# Side-chain chemistry of a minibinder against YhbS

The site on YhbS, a putative N-acetyltransferase from Alphaproteobacteria, mixes acidic and basic side chains with nonpolar patches and exposed backbone. A binder has to cover the greasy parts while compensating any polar group that it takes out of water. The candidate here is a helical minibinder of 73 residues.

Target sequence: MHDISISSATNDDASSLAAIRVVAMRPSLEAVGRFDPDRARKRFLETYDPRDTQIVRDGEDLVGFYVVRIRPDHLYLDHVYIHPTHQGRGLGRNIVWSVQDQAREMALPLRLLALRGSPANDFYLSCGFVLEKSDDLDNYYTWQP

Starting binder sequence: NLTKKEKKKKKEKEFAENEKEAMKLLSKDEKEIYMKGKGGTKKEMLEALRKLAKENPEARVLALKMHRILKSM

Folding the sequences together gives this model.
């Protein structure tokens, strides 16, 4: 992992990122009986804003993307994707540290959701997030600067 | 893929769009504070945007988006 670049998405990226998100979420959503590819694609596209979206490349290869939304009282980290060949190699932690730095500079908490039962929960706890609440599907995390 | 120059131009355009909308939400005094910060260093401009975000709830999200863009430049 030695030629990593991060750049803003464009409007032209919407369809390909939605497809990647649907594929990436399939195992987790199937495990809880909630996978619907058309709904997943629609929900991604309904909120797609390339100005909030960063694409991670290794050379020319897309190896991840993530979304940071600015809300009045918090930053929200959404749709974090890391290609399997780059998982477990520190890329996810580097992304989270970068967004935590943004939150610190803005003096805002950072929030996100993780699907209950997924490995993402342990990862975000290791990054210093605190579980705030849960519903039937998601755990809600906050990180205070 | 966009070149470095094209990426910078796109950021400058996005900043200007957010600035135009934010100015509609600022008081006269807030506009003067912002323009003073804009006339200074990058650090001074970032600080002015944070102050506006803190003190003006209606402009807060726009000011923070401008801060994010400026920081990335």
């Amino acid at each position: 992992m030695h030629d990593i670049s991060i750049s803003s998405a464009t409007n032209d990226d919407a369809s390909s990122l939605a497809a990647i998100r649907v594929v990436a979420m399939r195992p987790s959503l199937e495990a809880v009986g909630r996978f619907d590819p058309d709904r997943a694609r629609k929900r991604f596209l309904e909120t797609y804003d390339p100005r909030d979206t960063q694409i991670v490349r290794d050379g020319e290869d897309l190896v991840g993307f993530y979304v940071v939304r600015i809300r009045p009282d918090h930053l929200y980290l959404d749709h974090v994707y890391i290609h399997p060949t780059h998982q477990g190699r520190g890329l996810g932690r580097n992304i989270v540290w970068s967004v935590q730095d943004q939150a610190r500079e803005m003096a805002l908490p950072l929030r996100l959701l993780a699907l209950r039962g997924s490995p993402a929960n342990d990862f975000y706890l290791s990054c210093g997030f605190v579980l705030e609440k849960s519903d039937d599907l998601d755990n809600y995390y906050t990180w205070q600067p | 893929n966009l070149t470095k120059k094209e990426k910078k131009k796109k950021k400058e355009k996005e900043f200007a769009e957010n600035e135009k909308e934010a100015m509609k939400l600022l008081s006269k005094d807030e506009k003067e504070i912002y323009m003073k910060g804009k006339g200074g260093t990058k650090k001074e401009m970032l600080e002015a945007l944070r102050k506006l975000a803190k003190e003006n709830p209606e402009a807060r999200v726009l000011a923070l988006k401008m801060h994010r863009i400026l920081k990335s430049m």

Every structure and every effect on binding below is computed by prediction, with nothing measured.

At the start, the binder's fourth helix lies against target D52, V68, I70, P72, E105 and M106, and its first helix reaches target R51. Each variant makes one replacement in the incumbent, the best design so far, and is compared with it.

## 1. R68->V

Binder R68, in helix 4, forms a salt bridge with target D52, hydrogen-bonds to the backbone of target V68 and rests against target I70. With valine in its place, predicted affinity falls sharply, and the starting design remains the incumbent.

The variant has no reliable docked arrangement. A short hydrocarbon side chain can supply neither polar interaction, which probably accounts for the loss.

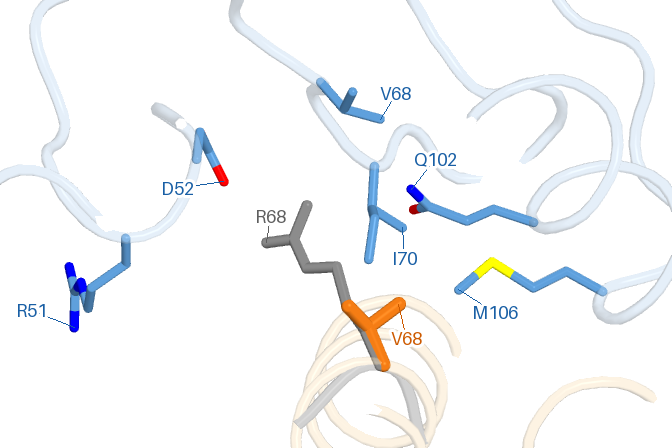
R68->V laid onto the earlier design's pose, with the old side chain gray, the new one orange and target R51, D52, V68, I70, Q102 and M106 blue. Here and below, any dashes link polar atoms that lie close in one sampled model; the text follows the consensus of the predictions, so the two can differ.

## 2. E14->Q

Binder E14, in helix 1, lies against target R51, and glutamine keeps its shape while removing its charge. Predicted affinity decreases, so the replacement is dropped.

The complex is too uncertain to show new contacts. Glutamine may give up an attraction to the arginine while offering nothing in exchange.

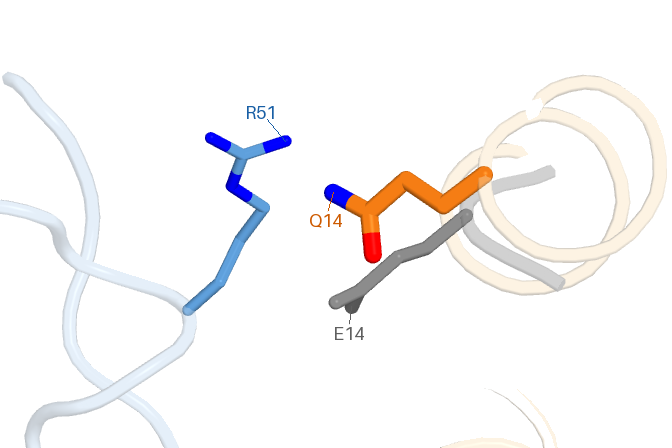
E14->Q on the binder, beside target R51.

## 3. H67->N

Asparagine replaces binder H67, a helix 4 residue that only grazes target E105 and M106. Predicted affinity falls, and histidine stays.

No dependable placement emerges, and such faint original contacts do not explain the result. The ring may contribute a shape or helix support that asparagine, a poor helix former, lacks.

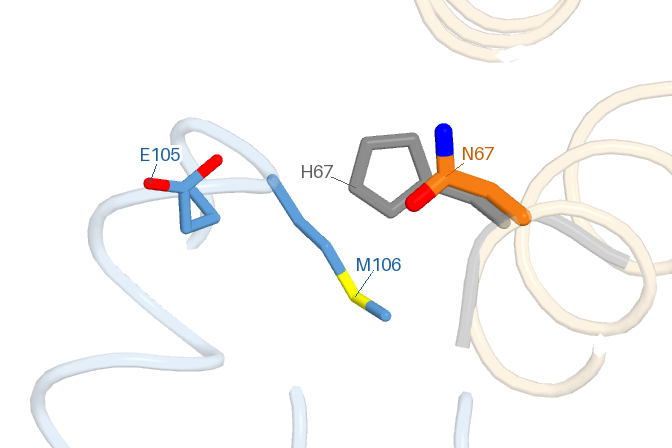
H67->N on the binder, near target E105 and M106.

## 4. H67->E

The same histidine, at the fringe of target E105 and M106, now becomes glutamate. This brings a large decrease in predicted affinity, leaving the incumbent in place.

Again the binder cannot be positioned with confidence. Glutamate suits helices, so helix preference cannot explain both results. Losing the ring may be the shared cost, with repulsion from target E105 added here.

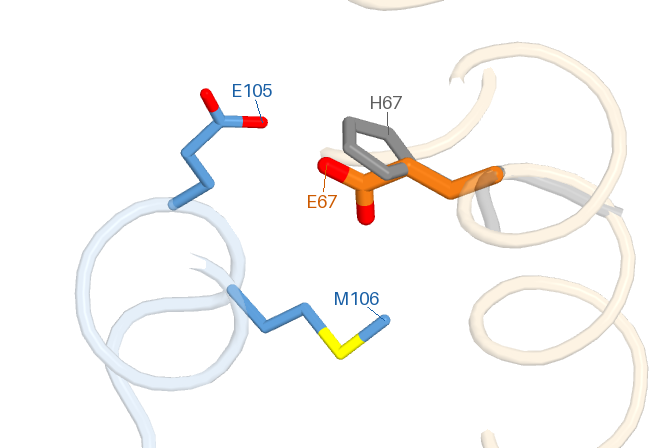
H67->E laid onto the earlier design's pose, with target E105 and M106.

## 5. E14->W

Binder E14, which leans on target R51, is exchanged for a bulky tryptophan. Predicted affinity increases, and this variant becomes the incumbent.

W14 touches both S8 and R51 of the target. Elsewhere, binder E17 gains a salt bridge with target R51, and binder H67 settles against target E105. The broad ring plausibly repays the lost charge with packing that glutamine cannot offer, though the other new contacts may share in the gain.

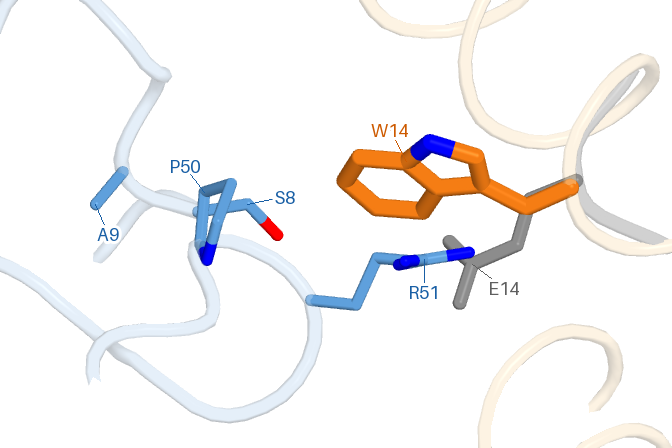
E14->W on the binder, with target S8, A9, P50 and R51.

## 6. K10->M

Binder K10, in helix 1, makes only glancing contact with T10 in a target loop. On changing it to methionine, predicted affinity rises, and M10 is carried forward with W14.

The methionine sits against target T10, probably because a flexible nonpolar chain suits threonine's methyl group. Binder K7 also gains a hydrogen bond to target S7, while coming close to the like charge of target R57.

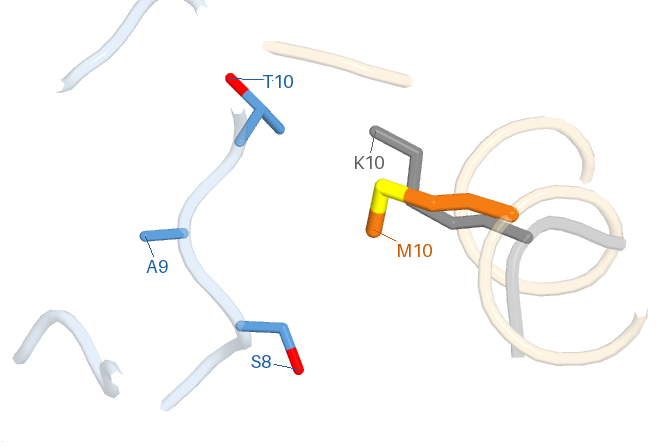
K10->M on the binder, with target S8, A9 and T10.

## 7. K71->D

Binder K71, in helix 4, lies along target E105 and forms a salt bridge with it. Aspartate reverses the charge, and predicted affinity falls steeply. The incumbent keeps its lysine.

There is no trustworthy model of the bound variant. The likely cause is that an attractive pair has become two neighboring acids.

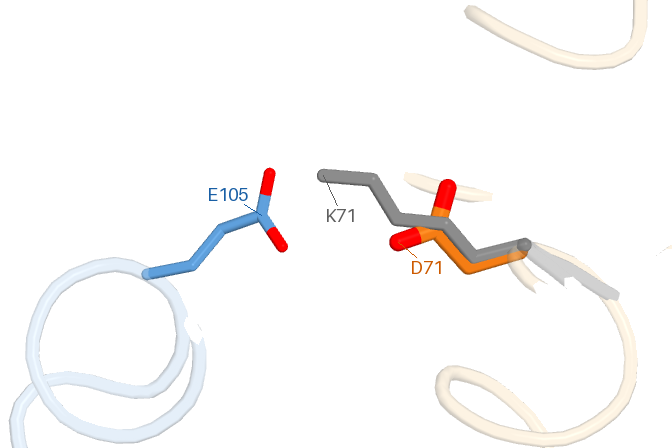
K71->D laid onto the earlier design's pose, with target E105.

## 8. K71->R

Arginine replaces binder K71, preserving the positive charge that pairs with target E105. Predicted affinity decreases, and the variant is set aside.

The arginine retains both the salt bridge and the packing, but binder H67 no longer rests on target E105. Its wider charged group may disturb the local fit, which suggests that shape matters here along with charge.

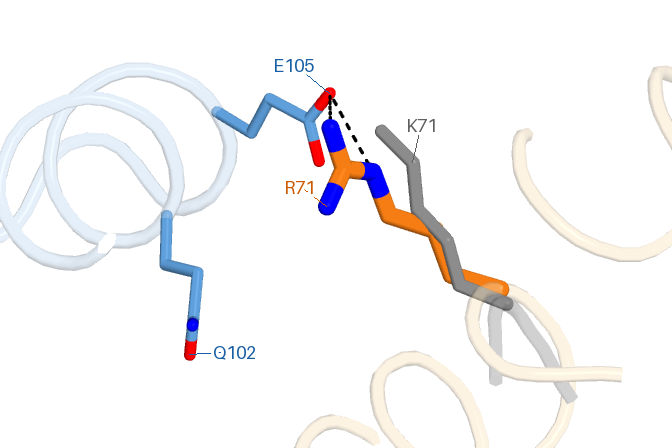
K71->R on the binder, with target Q102 and E105.

## 9. K43->E

Binder K43 sits in helix 3 and has no consistent contact with the target. Reversing its charge with glutamate leaves predicted affinity essentially unchanged, and the replacement is not kept.

Glutamate finds no steady partner either, as expected for a position outside the interface.

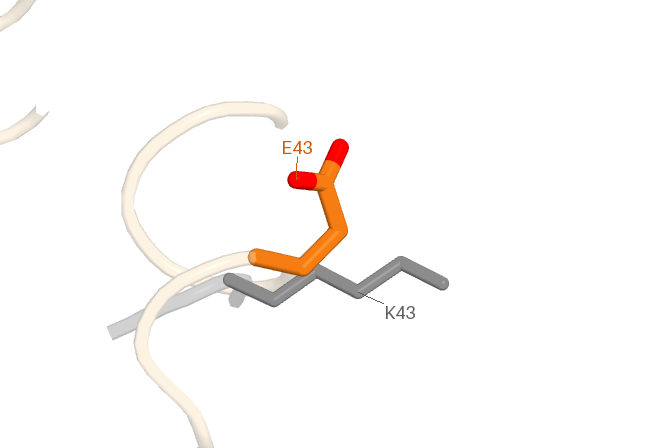
K43->E on the binder, with no target residue near enough to be drawn.

## 10. K71->H

Histidine takes the place of binder K71, the salt-bridge partner of target E105. Predicted affinity decreases greatly, so lysine remains.

The variant's position on the target is unresolved. Histidine is shorter and mostly uncharged at neutral pH, so it probably cannot sustain the ion pair. This fits the smaller penalty for arginine, which preserves that pair.

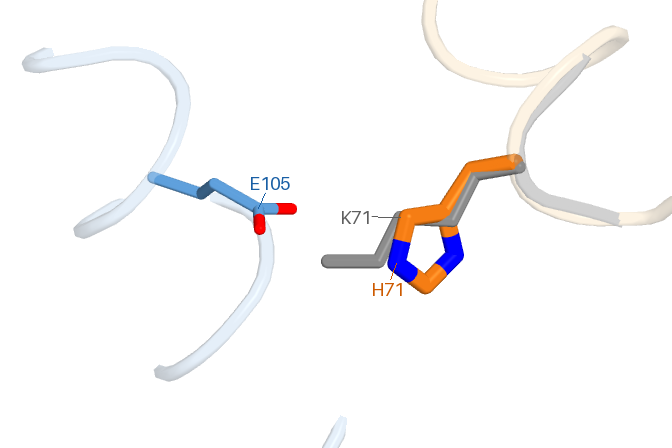
K71->H laid onto the earlier design's pose, with target E105.

## 11. L2->Y

Binder L2, in the loop at the start of the chain, touches target T10. With tyrosine there, predicted affinity holds about level, and the incumbent stands.

Tyrosine keeps that contact and also reaches target D12. Added contact from a possibly mobile chain end seems to be worth little.

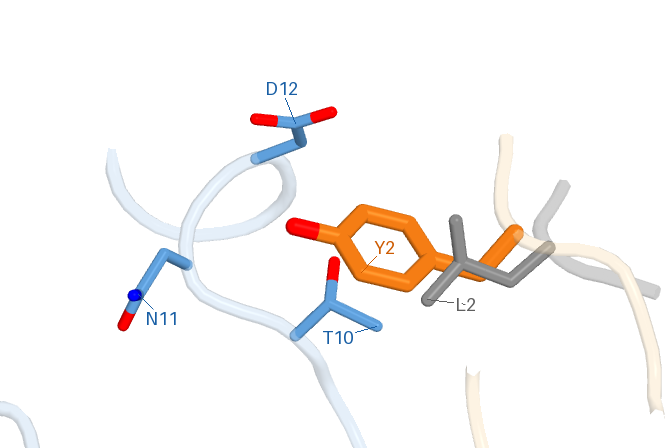
L2->Y on the binder, with target T10, N11 and D12.

## 12. K7->Q

Binder K7, in helix 1, hydrogen-bonds to target S7 and lies near the positive charge of target R57. When glutamine replaces it, predicted affinity increases, and Q7 joins M10 and W14 in the incumbent.

Glutamine nestles against target S8 and hydrogen-bonds to its backbone, while binder N1 comes into contact with target R57. A neutral amide probably helps by removing repulsion while still satisfying a polar group on the strand.

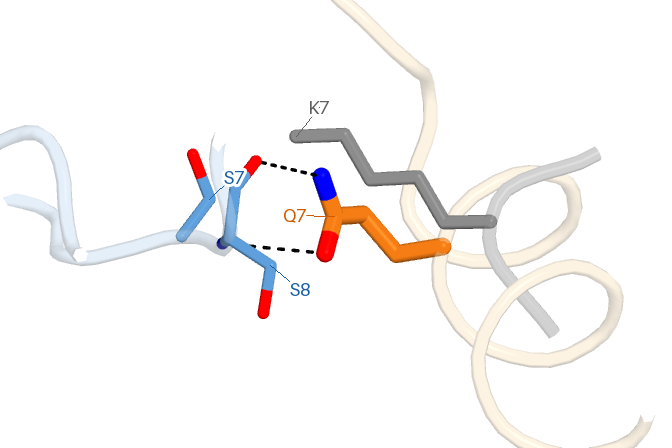
K7->Q on the binder, with target S7 and S8.

## 13. R68->K

In the incumbent, binder R68 hydrogen-bonds to the backbone of target R51 and V68, pairs with target D52 and lies against target I70. Lysine offers the same charge on a smaller group. Predicted affinity falls a long way, and arginine is retained.

Lysine merely brushes target R51, V68, I70, Q102 and M106, and binder Q7 loses its packing against target S8. Together with the valine result, this points to a need for arginine's reach and its flat guanidinium group, which can donate hydrogen bonds in several directions.

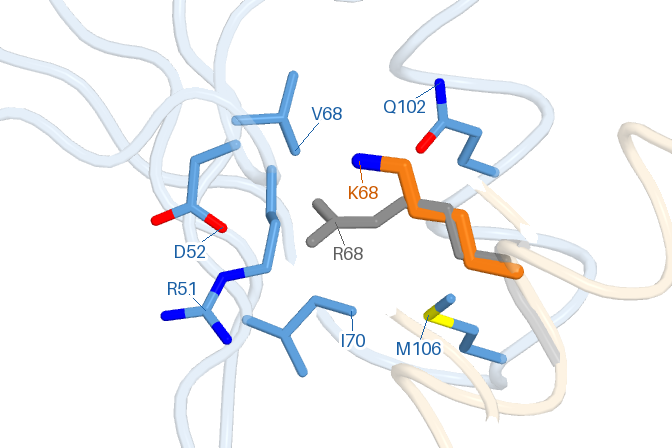
R68->K on the binder, with target R51, D52, V68, I70, Q102 and M106.

## 14. L64->F

Binder L64, in helix 4, covers the nonpolar side chains of target I70 and M106. Enlarging it to phenylalanine makes no appreciable difference to predicted affinity, so leucine stays.

The ring keeps both contacts and extends to target L108. This patch appears to accept either hydrophobic residue without rewarding the extra bulk.

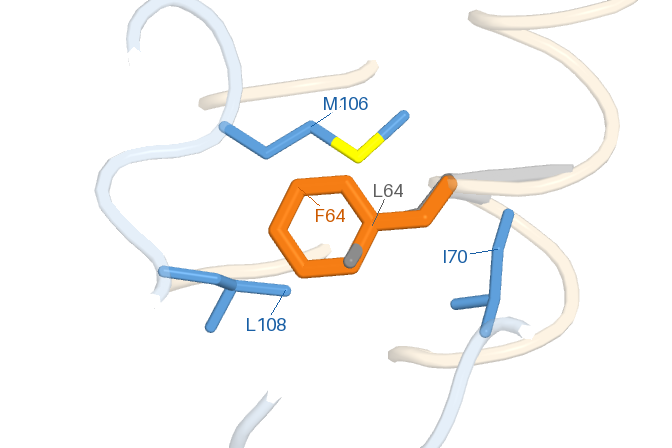
L64->F on the binder, with target I70, M106 and L108.

## 15. R60->L

Binder R60, in helix 4, rests against P72 in a target loop. Substituting leucine produces a large fall in predicted affinity, and the incumbent is unchanged.

No credible bound geometry is available, and packing alone does not explain the loss, since leucine could also touch proline. Arginine hydrogen-bonds to the backbone of target P72 in the starting design, so its length and polar tip may both matter.

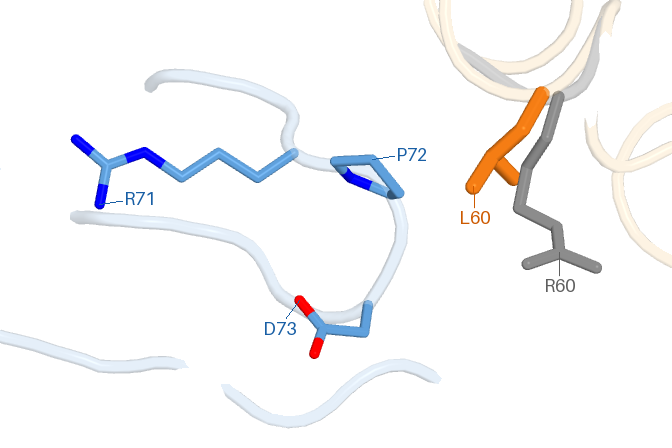
R60->L laid onto the earlier design's pose, with target R71, P72 and D73.

## 16. S72->Q

Binder S72, near the end of helix 4, has no persistent target contact and is lengthened to glutamine. Predicted affinity rises, making this variant the incumbent.

Q72 only skims target S8 and Q54, too lightly to explain the gain. Glutamine's greater preference for helices might steady this end of the binder.

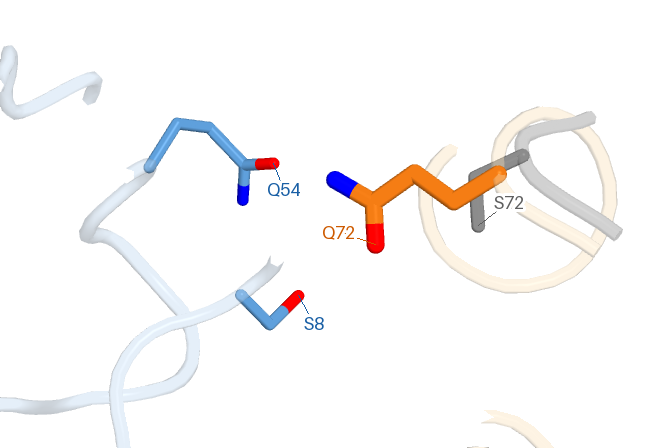
S72->Q on the binder, with target S8 and Q54.

## 17. V61->A

Binder V61, in helix 4, fits against target R71 and P72. When it is trimmed to alanine, predicted affinity decreases sharply, and valine is kept.

The prediction yields no convincing complex. Valine's branched side chain probably fills space against the target that a lone methyl group leaves empty.

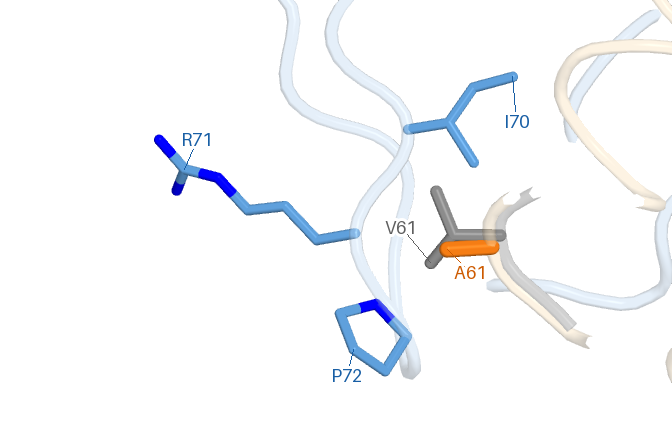
V61->A laid onto the earlier design's pose, with target I70, R71 and P72.

## The resulting design and what the target favors

The best design is variant 16, which carries K7->Q + K10->M + E14->W + S72->Q. Its predicted affinity is far above that of the start, and its interface is modelled with confidence.

Final binder sequence: NLTKKEQKKMKEKWFAENEKEAMKLLSKDEKEIYMKGKGGTKKEMLEALRKLAKENPEARVLALKMHRILKQM

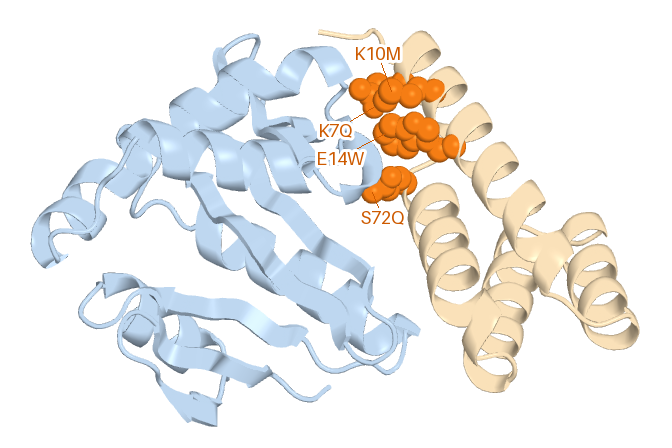
The whole final complex, with the target pale blue, the binder pale orange and the side chains that differ from the start as orange spheres.

On binder helix 4, the predictions favor nonpolar packing flanked by specific basic residues. Position 68 calls for arginine, which joins target D52 to the backbone of target R51 and V68. Position 71 does best with lysine facing target E105, and position 60 with arginine at target P72. Between them, binder V61 supplies bulk against target R71 and P72, and either leucine or phenylalanine at 64 covers target I70 and M106. Histidine at binder 67 and glutamine at 72 are also preferred, for less clear reasons.

On binder helix 1, the predictions favor neutral side chains matched to the local surface: glutamine at 7 for the backbone of target S8, methionine at 10 for target T10, and tryptophan at 14 across target S8, P50 and R51. Binder E17 adds a salt bridge to target R51, although no variant tests it directly.

Larger rings at binder positions 2 and 64 add contacts without raising predicted affinity. The changes the predictions most disfavor in the binder are an acid near target E105, loss of the positive charge at 71, a smaller side chain at 61, leucine at 60, and removal of arginine at 68, even when lysine preserves its charge.